# Reading an Acidic Helical Surface: A Nanobody Against a HEPN Domain Protein

The target is a HEPN domain-containing protein from Bacillota, and the chemical problem it poses is one of charge. The binding site is built from helices whose exposed faces are crowded with glutamates, interrupted by a few nonpolar and aromatic side chains. A binder must satisfy or neutralize the acids while still finding enough greasy surface to bury.

Target sequence: MANAKEKLESAKLLLDAGKYKDSIGRSYYAIFTSLRAVLSKDGVDFSKHAGVIAYFQREYIKTGIFDKKYSKYVQSVFQIRNSCDYDDFFIASRQDAEEQYQKAEELYEEVKAFLEK

The binder is a nanobody of 124 residues, numbered here sequentially along the chain rather than by an antibody scheme.

Starting binder sequence: QVQLVESGGGLVQTGDSLRLSCAASGRTDSIRDMGWFRQAPGKERELVAAIGGLGLLAYYADFAKGRFTISRDNAKNMLYLRMSSLKPEDTAVYYCAATRGYNLRPTEETVDYWGQGTQVTVSS

In silico complex, binder last:
Amino acid sequence: MANAKEKLESAKLLLDAGKYKDSIGRSYYAIFTSLRAVLSKDGVDFSKHAGVIAYFQREYIKTGIFDKKYSKYVQSVFQIRNSCDYDDFFIASRQDAEEQYQKAEELYEEVKAFLEK
Amino acid sequence: QVQLVESGGGLVQTGDSLRLSCAASGRTDSIRDMGWFRQAPGKERELVAAIGGLGLLAYYADFAKGRFTISRDNAKNMLYLRMSSLKPEDTAVYYCAATRGYNLRPTEETVDYWGQGTQVTVSS
Repeated sequence: MANAKEKLESAKLLLDAGKYKDSIGRSYYAIFTSLRAVLSKDGVDFSKHAGVIAYFQREYIKTGIFDKKYSKYVQSVFQIRNSCDYDDFFIASRQDAEEQYQKAEELYEEVKAFLEK
Repeated sequence: QVQLVESGGGLVQTGDSLRLSCAASGRTDSIRDMGWFRQAPGKERELVAAIGGLGLLAYYADFAKGRFTISRDNAKNMLYLRMSSLKPEDTAVYYCAATRGYNLRPTEETVDYWGQGTQVTVSS
């Protein structure tokens, strides 16, 4: 969880510096790091981000352990990160970066609370 | 459950600065977002600023932008509001607020915990 918090701190700094694509990237890695921390409770890890996401959705979202809205958060951040990497015409706004940060912080706080039980 | 206690209010002059503090105690692990509200005589209680659980992202009402700064110290369970360039219209009772949810634009109805308030009076 400390690594996920560091990614959120970096995302905020980049947001304040007007580096919105970079900020979104940090928010994505904060979510990803948070999900890996959940999976580590089951002794599971995957080499690809899609495997981490699919496991979380199957074992923690569909089971009701985490609210269904967090599946949407993960999907949203994954999609906008792909747009940042592969769509030459995508322009990240400050609002885009703020929204992704908020989703990432919320999921981080819920994962932290879950792991501290 | 959760107790919120404000301090730092008082009488100041136009143009002065003032720092409000709020100490949280009790079941503080249930707190997520925090904020400041104010209520002037004859007016409804209004949001001043709110801040997220990590103390990083904040929201400010339009009248507060550029003049007020919200911050929190989670290690000490403290919330702060630094007010600068104070005006007579900032005269109000200022309330510390906390929620169990994730909302940087809370309303009076969505706040879960309230402090008793601290009076700020700005003379001309």

Every structure and every outcome below is computed, not measured, so whether any of these designs really binds is unknown.

In the starting model, three binder loops share the work. In CDR1, R32 forms a salt bridge with the target's E110, while D33 lies close to the target's E105, a pairing of like charges. In CDR2, the backbone of G53 hydrogen-bonds to E105, and L54, L56 and L57 cover the less polar ground around the target's L8, K12, Y101 and Y108. In CDR3, Y102 lies against the target's E106, E109 and E110 and hydrogen-bonds to E110. Each variant below was built on the incumbent, the best design so far, and replaced it only if predicted to be better.

## G53R/Y102L

G53R/Y102L is predicted to weaken binding to the target severely, so the incumbent stayed. In it, G53 made a backbone hydrogen bond to the target's E105, and Y102 both packed against E106, E109 and E110 and hydrogen-bonded to E110. For the variant, the model found no placement it could trust. A likely contributor is the leucine at 102, which cannot replace the tyrosine's hydrogen bond. The arginine brought a positive charge to an acidic area, yet that did not rescue the pair.

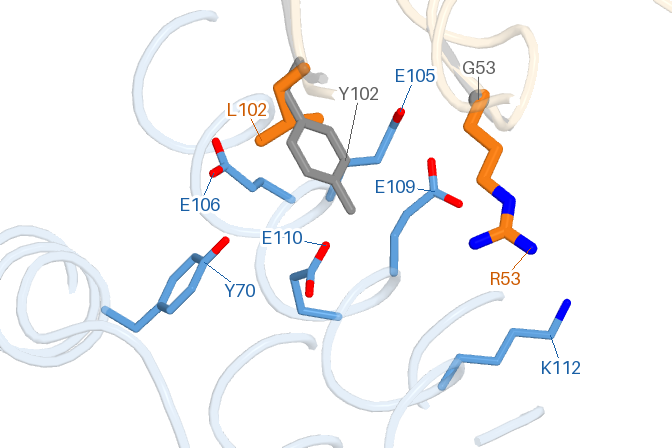
The G53R and Y102L side chains (new in orange, old in gray) laid onto the earlier pose, near the target's E105, E106, E109 and E110 in blue. Each close-up shows one of several predicted models, with close polar atoms joined by dashes; the text goes by what most predictions agree on, which may be fewer bonds.

## R32Y/G53K

What R32Y/G53K does, basically, is reduce predicted binding by a large margin; the incumbent was kept. R32 had formed a salt bridge with the target's E110, and G53 a backbone hydrogen bond to E105. Neither contact could be traced in the variant, whose modelled position was unreliable. Tyrosine carries no positive charge, so the loss of the salt bridge probably mattered. The new lysine at 53 did not make up for it, although the two effects cannot be separated here.

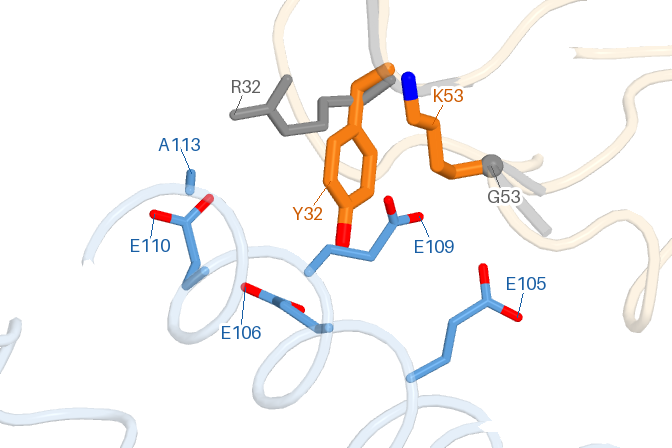
R32Y and G53K laid onto the earlier pose, with the target's E105, E106, E109 and E110.

## L54P/L56F

If this binder is edited by L54P/L56F, it is expected to bind the target far less strongly, and the mutations were not carried forward. L54 had nestled among the target's L8, E105 and Y108, and L56 against E9, K12 and Y101. With both changed, no dependable interface was predicted. Proline's compact ring may fill the space beside L8 and Y108 less well than leucine's longer side chain. Phenylalanine is still nonpolar, so the contacts do not show what, if anything, was wrong at 56.

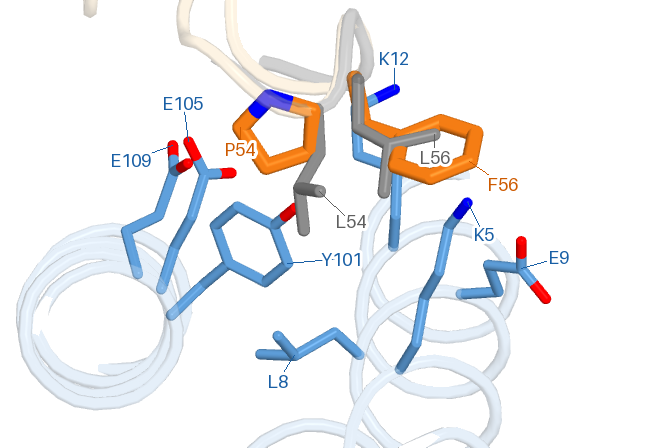
L54P and L56F laid onto the earlier pose, with the target's L8, E9, K12, Y101 and E105.

## G53H/L104F

Per the model, G53H/L104F probably impairs recognition of the target badly, and the incumbent held its place. G53 contributed its backbone hydrogen bond to the target's E105, while L104, in CDR3, made only slight contact with the target's Q102. The variant gave no trustworthy pose in which to look for replacements. The contacts do not explain so large a drop: one mutation replaced a residue that bonded through its backbone, and the other a residue at the margin of the interface.

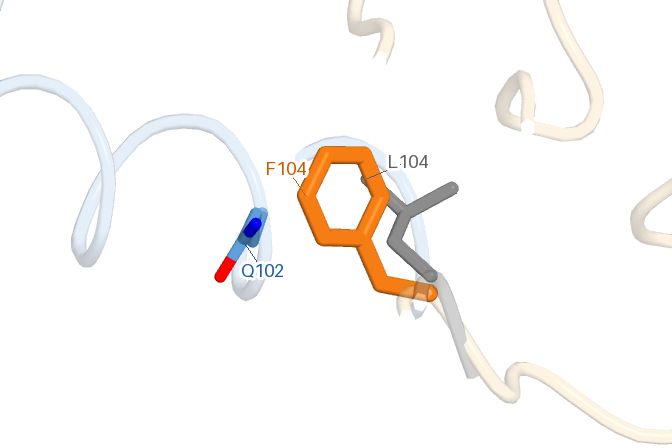
L104F laid onto the earlier pose, with the target's Q102.

## G53M/L54R

Under G53M/L54R, the predicted affinity of this binder moves sharply downward, leaving the incumbent in place. The glycine had supplied a backbone hydrogen bond to the target's E105; the leucine beside it had packed on L8, E105 and Y108. The model could not place the variant with confidence. Arginine might seem suited to a glutamate-rich surface, but it probably gives up nonpolar packing against L8. Methionine's share in the loss is unknown.

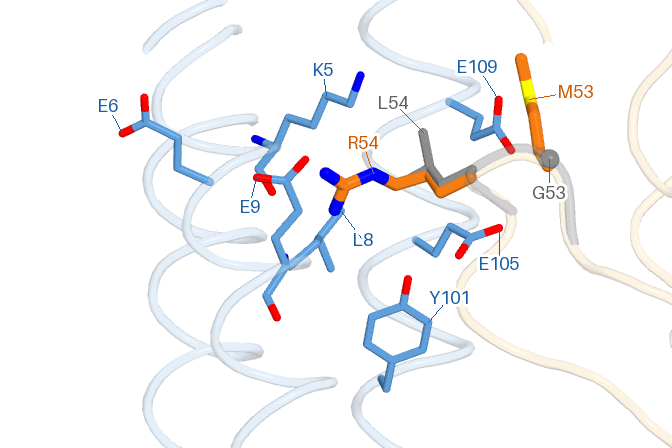
G53M and L54R laid onto the earlier pose, with the target's L8, E105 and E109.

## L56W/L57S

L56W/L57S is predicted to weaken binding to the target greatly, and neither mutation was retained. L56 had packed against the target's E9, K12 and Y101, and its neighbor L57 against K12, Y101 and Q102, so the two leucines shared the same aromatic ring. No reliable set of contacts replaced theirs. Serine is short and polar, and probably leaves much of L57's nonpolar contact unfilled. Whether tryptophan could be accommodated at 56 by itself was not tested.

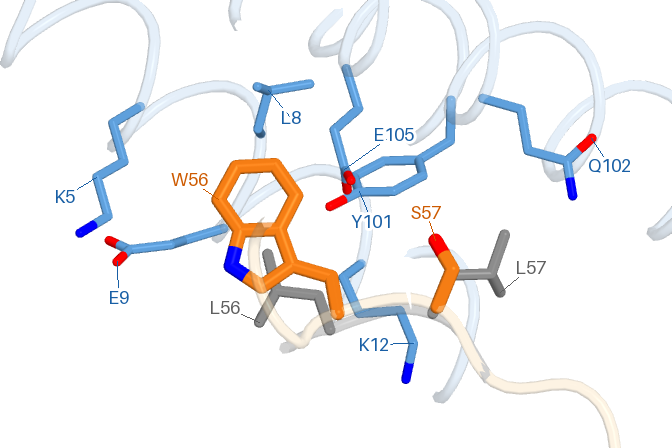
L56W and L57S laid onto the earlier pose, with the target's E9, K12, Y101 and Q102.

## L54V/L57D

What L54V/L57D does, basically, is reduce predicted binding, again by a wide margin, so the incumbent remained. L54 had covered the target's L8, E105 and Y108, and L57 had covered K12, Y101 and Q102. The variant's pose was too uncertain to show what became of either patch. Aspartate probably suits position 57 poorly because it puts a charged group where a nonpolar one had packed, and the nearby K12 did not offset this. Valine is a milder change, a shorter nonpolar side chain, and its own effect is hidden.

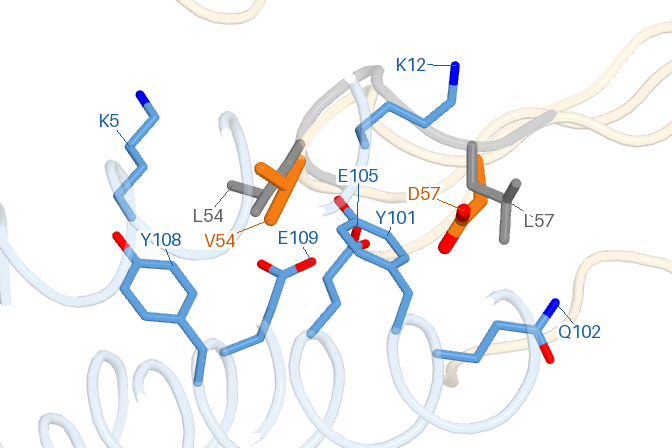
L54V and L57D laid onto the earlier pose, with the target's K12, Y101, Q102, E105 and Y108.

## D33T/G52S

If this binder is edited by D33T/G52S, it is expected to bind the target more strongly, and this variant became the new incumbent. D33 had held its negative charge close to the target's E105; T33 makes no lasting contact. G52 had only grazed E105, whereas S52 hydrogen-bonds to it. The neighborhood shifted too: R32 exchanged its salt bridge with E110 for packing on E109, and L54 moved off L8 and onto E109. Relief of like-charge repulsion and the new hydrogen bond are both plausible reasons, but the pair was not split.

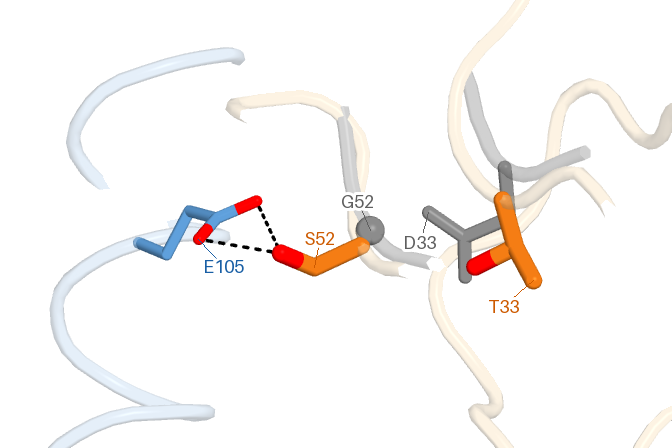
D33T and G52S beside the target's E105.

## G53P/T110N

Per the model, G53P/T110N probably enhances recognition of the target, and it was carried forward as the incumbent. The backbone hydrogen bond from G53 to the target's E105 disappeared, and P53 packed on E109 instead. Position 110, in CDR3, had no steady target contact before or after. Elsewhere, R32 regained its salt bridge with E110 in place of packing on E109, L54 returned from E109 to L8, and L57 added contact with E98. Proline's nonpolar ring may favor the new packing, though the contribution of T110N cannot be excluded.

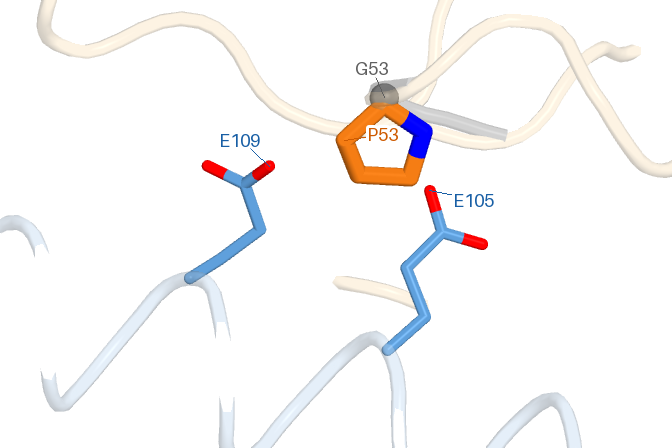
G53P beside the target's E105 and E109.

## P53G/L104V

Under P53G/L104V, the predicted affinity of this binder moves far downward, and the incumbent was retained. The mutation at 53 gave up the proline that had packed on the target's E109; the one at 104 shortened a leucine that only skimmed Q102. No credible pose emerged. Glycine had occupied position 53 in the previous incumbent, so its return seems an incomplete explanation. The sparse contacts of L104 do not supply a better one.

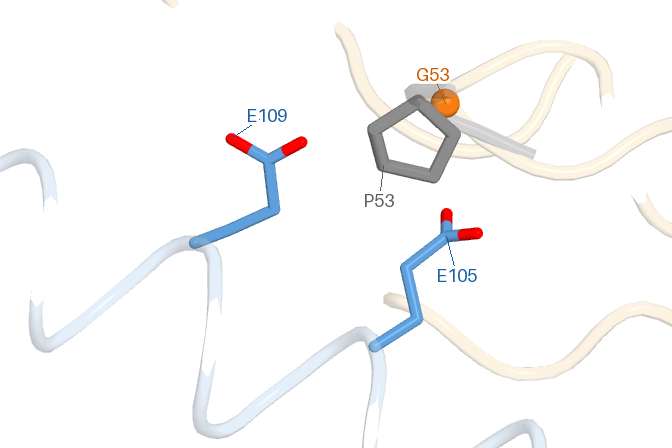
P53G beside the target's E105 and E109.

## G55N/Y102I

G55N/Y102I is predicted to weaken binding to the target drastically, so the incumbent went on unchanged. G55, in CDR2, had touched the target's E105 only lightly. Y102 had done much more, packing on E106, E109 and E110 and hydrogen-bonding to E110. The model offered no firm interface for the variant. Isoleucine has neither an aromatic ring nor a hydroxyl, so the loss of Y102's contacts is a probable cause, but the effect of asparagine at 55 remains unresolved.

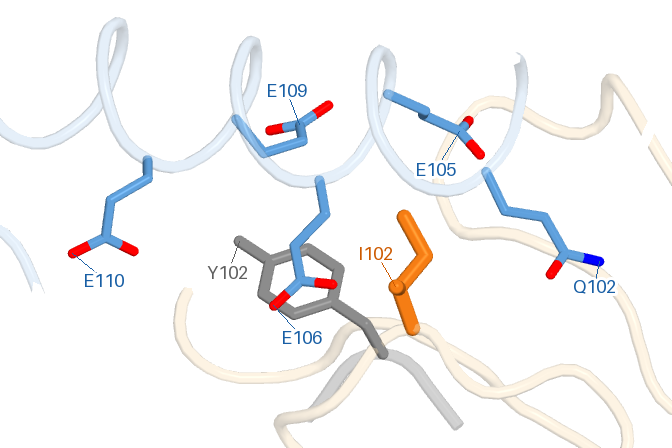
Y102I near the target's E105, E106, E109 and E110.

## P53G/Y102L

What P53G/Y102L does, basically, is reduce predicted binding heavily; the incumbent survived. P53 had rested on the target's E109, and Y102 had spanned E106, E109 and E110 with a hydrogen bond to the last. Neither role could be assigned to the new residues, because the variant had no well-defined pose. Leucine keeps some nonpolar bulk at 102 but cannot form the tyrosine's side-chain hydrogen bond, which probably contributed.

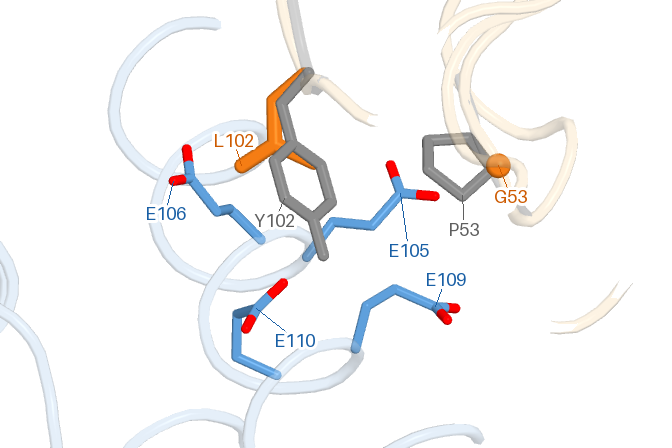
P53G and Y102L laid onto the earlier pose, with the target's E105, E106, E109 and E110.

## P53E/Y102F

If this binder is edited by P53E/Y102F, it is expected to bind the target much less strongly, and the incumbent was not displaced. Here P53, packed on the target's E109, became an acid, while Y102 lost only its hydroxyl and kept its ring. The modelled complex was again not dependable. Glutamate probably fits badly at 53, since it adds negative charge next to E109. The missing hydroxyl also removes the means of hydrogen-bonding to E110, and the pair does not reveal which change cost more.

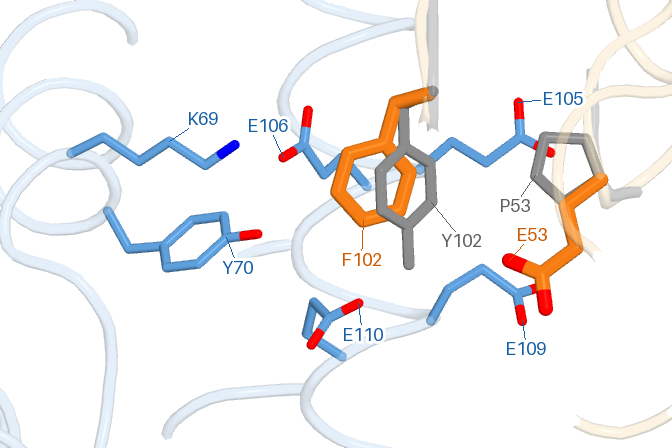
P53E and Y102F laid onto the earlier pose, with the target's E105, E106, E109 and E110.

## R32L/S52D

Per the model, R32L/S52D probably impairs recognition of the target profoundly, so the incumbent stood. R32 had paired its positive charge with the target's E110, and S52 had hydrogen-bonded to E105. With leucine and aspartate in their places, no convincing pose was found. The two mutations together made the binder more negative where it faces acids, and that is the likeliest reason for the loss.

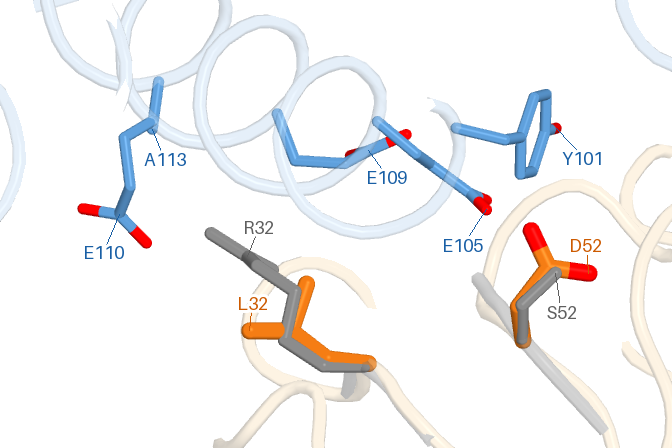
R32L and S52D laid onto the earlier pose, with the target's E105, E109 and E110.

## L54Y/L56E

Under L54Y/L56E, the predicted affinity of this binder moves steeply downward, and neither mutation was adopted. In the incumbent, L54 packed on the target's L8, E105 and Y108 and L56 on E9, K12 and Y101; their backbones also hydrogen-bonded to E105 and K12, respectively. None of this could be confirmed in the variant. Glutamate at 56 probably sacrifices nonpolar packing and sits close to the acidic E9. The tyrosine's effect cannot be told apart from it.

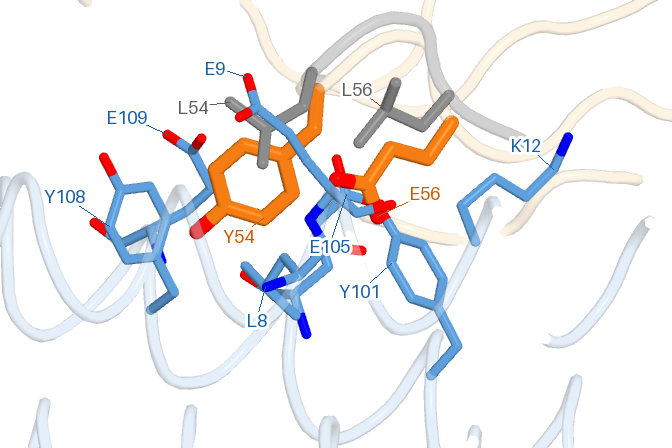
L54Y and L56E laid onto the earlier pose, with the target's L8, E9, K12, Y101, E105 and Y108.

## G55E/Y102L

G55E/Y102L is predicted to weaken binding to the target very strongly, and the incumbent was left as it was. G55 had been a light neighbor of the target's E105, and Y102 had packed on E106, E109 and E110 while hydrogen-bonding to E110. The variant yielded no settled arrangement. Glutamate at 55 would bring a negative charge toward E105, a probable penalty on top of whatever the loss of tyrosine cost.

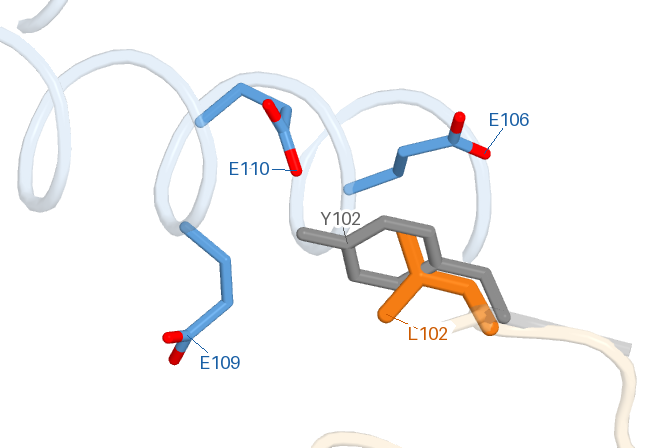
Y102L laid onto the earlier pose, with the target's E106, E109 and E110.

## L54E/L104N

What L54E/L104N does, basically, is reduce predicted binding by a large amount, so the incumbent kept its position. L54 had packed on the target's L8, E105 and Y108, with a backbone hydrogen bond to E105; L104 had brushed Q102. The model was unable to fix the variant in a reliable pose. Glutamate probably fails at 54 because it exchanges a nonpolar side chain for a negative one beside E105. Asparagine's part is unclear.

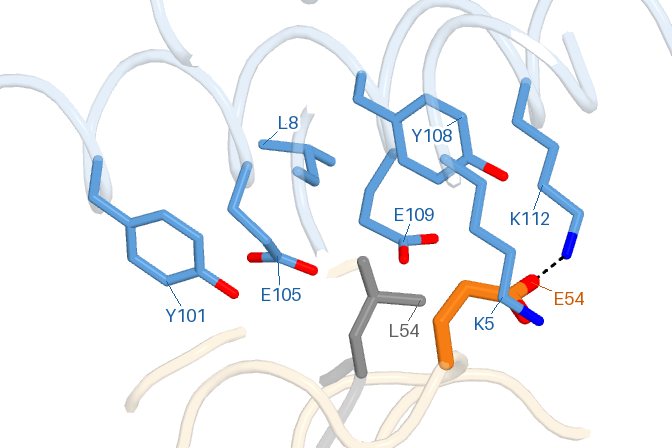
L54E near the target's L8, Y101, E105 and Y108.

## The Best Design and What This Target Wants

The best design is the G53P/T110N variant, which also carries D33T and G52S. It is predicted to be far better than the starting binder, though its modelled interface earns only moderate confidence.

Best binder sequence: QVQLVESGGGLVQTGDSLRLSCAASGRTDSIRTMGWFRQAPGKERELVAAISPLGLLAYYADFAKGRFTISRDNAKNMLYLRMSSLKPEDTAVYYCAATRGYNLRPTEENVDYWGQGTQVTVSS

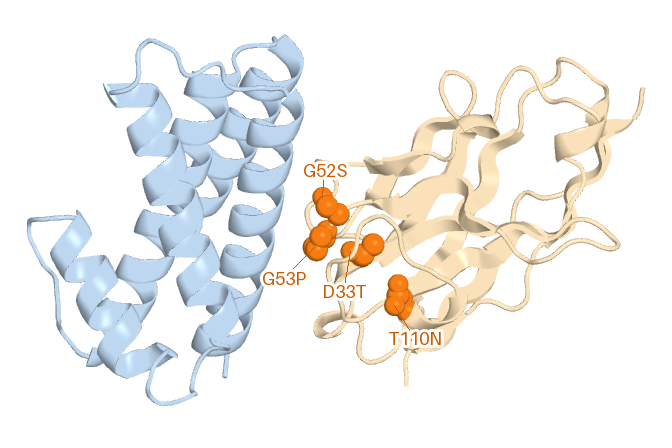
The whole complex, with the target in pale blue, the binder in pale orange and the side chains that differ from the start as orange spheres.

The predictions favor a binder that meets the target's acids with a few well-placed polar groups and covers the ground between them with leucines. At position 32 they favor arginine, which pairs with the target's E110; tyrosine and leucine both appeared in failed pairs. Next to it, a neutral threonine at 33 and a small, hydrogen-bonding serine at 52 arrived together in an improved variant, so their merits remain shared. Aspartate at 52 fared badly, but alongside the loss of R32.

Position 102 favors tyrosine. Leucine, isoleucine and phenylalanine all accompanied large predicted losses, with several different partners, which suggests that both the ring and its hydroxyl are worth keeping near E106, E109 and E110.

Positions 54, 56 and 57 favor leucine, set against L8 and Y108, E9 and K12, and E98, Y101 and Q102, respectively. Charged replacements are the clearest ones to avoid, but nonpolar swaps at 54 and 56 also sat in failed pairs, so greasiness alone may not be enough.

At 53, proline is favored, with the caution that it came with T110N. Arginine, lysine, histidine, methionine and glutamate all failed in company, so positive charge near glutamates is no guarantee of success. Position 55 is best left as glycine until asparagine or glutamate is tried without a change at Y102. L104 also merits caution: its contacts are slight, yet every pair that altered it failed, for reasons the interface does not show.

The broader lesson is to avoid adding negative charge against this surface, to place positive charge where it has a defined partner, and to test mutations singly before assigning credit or blame.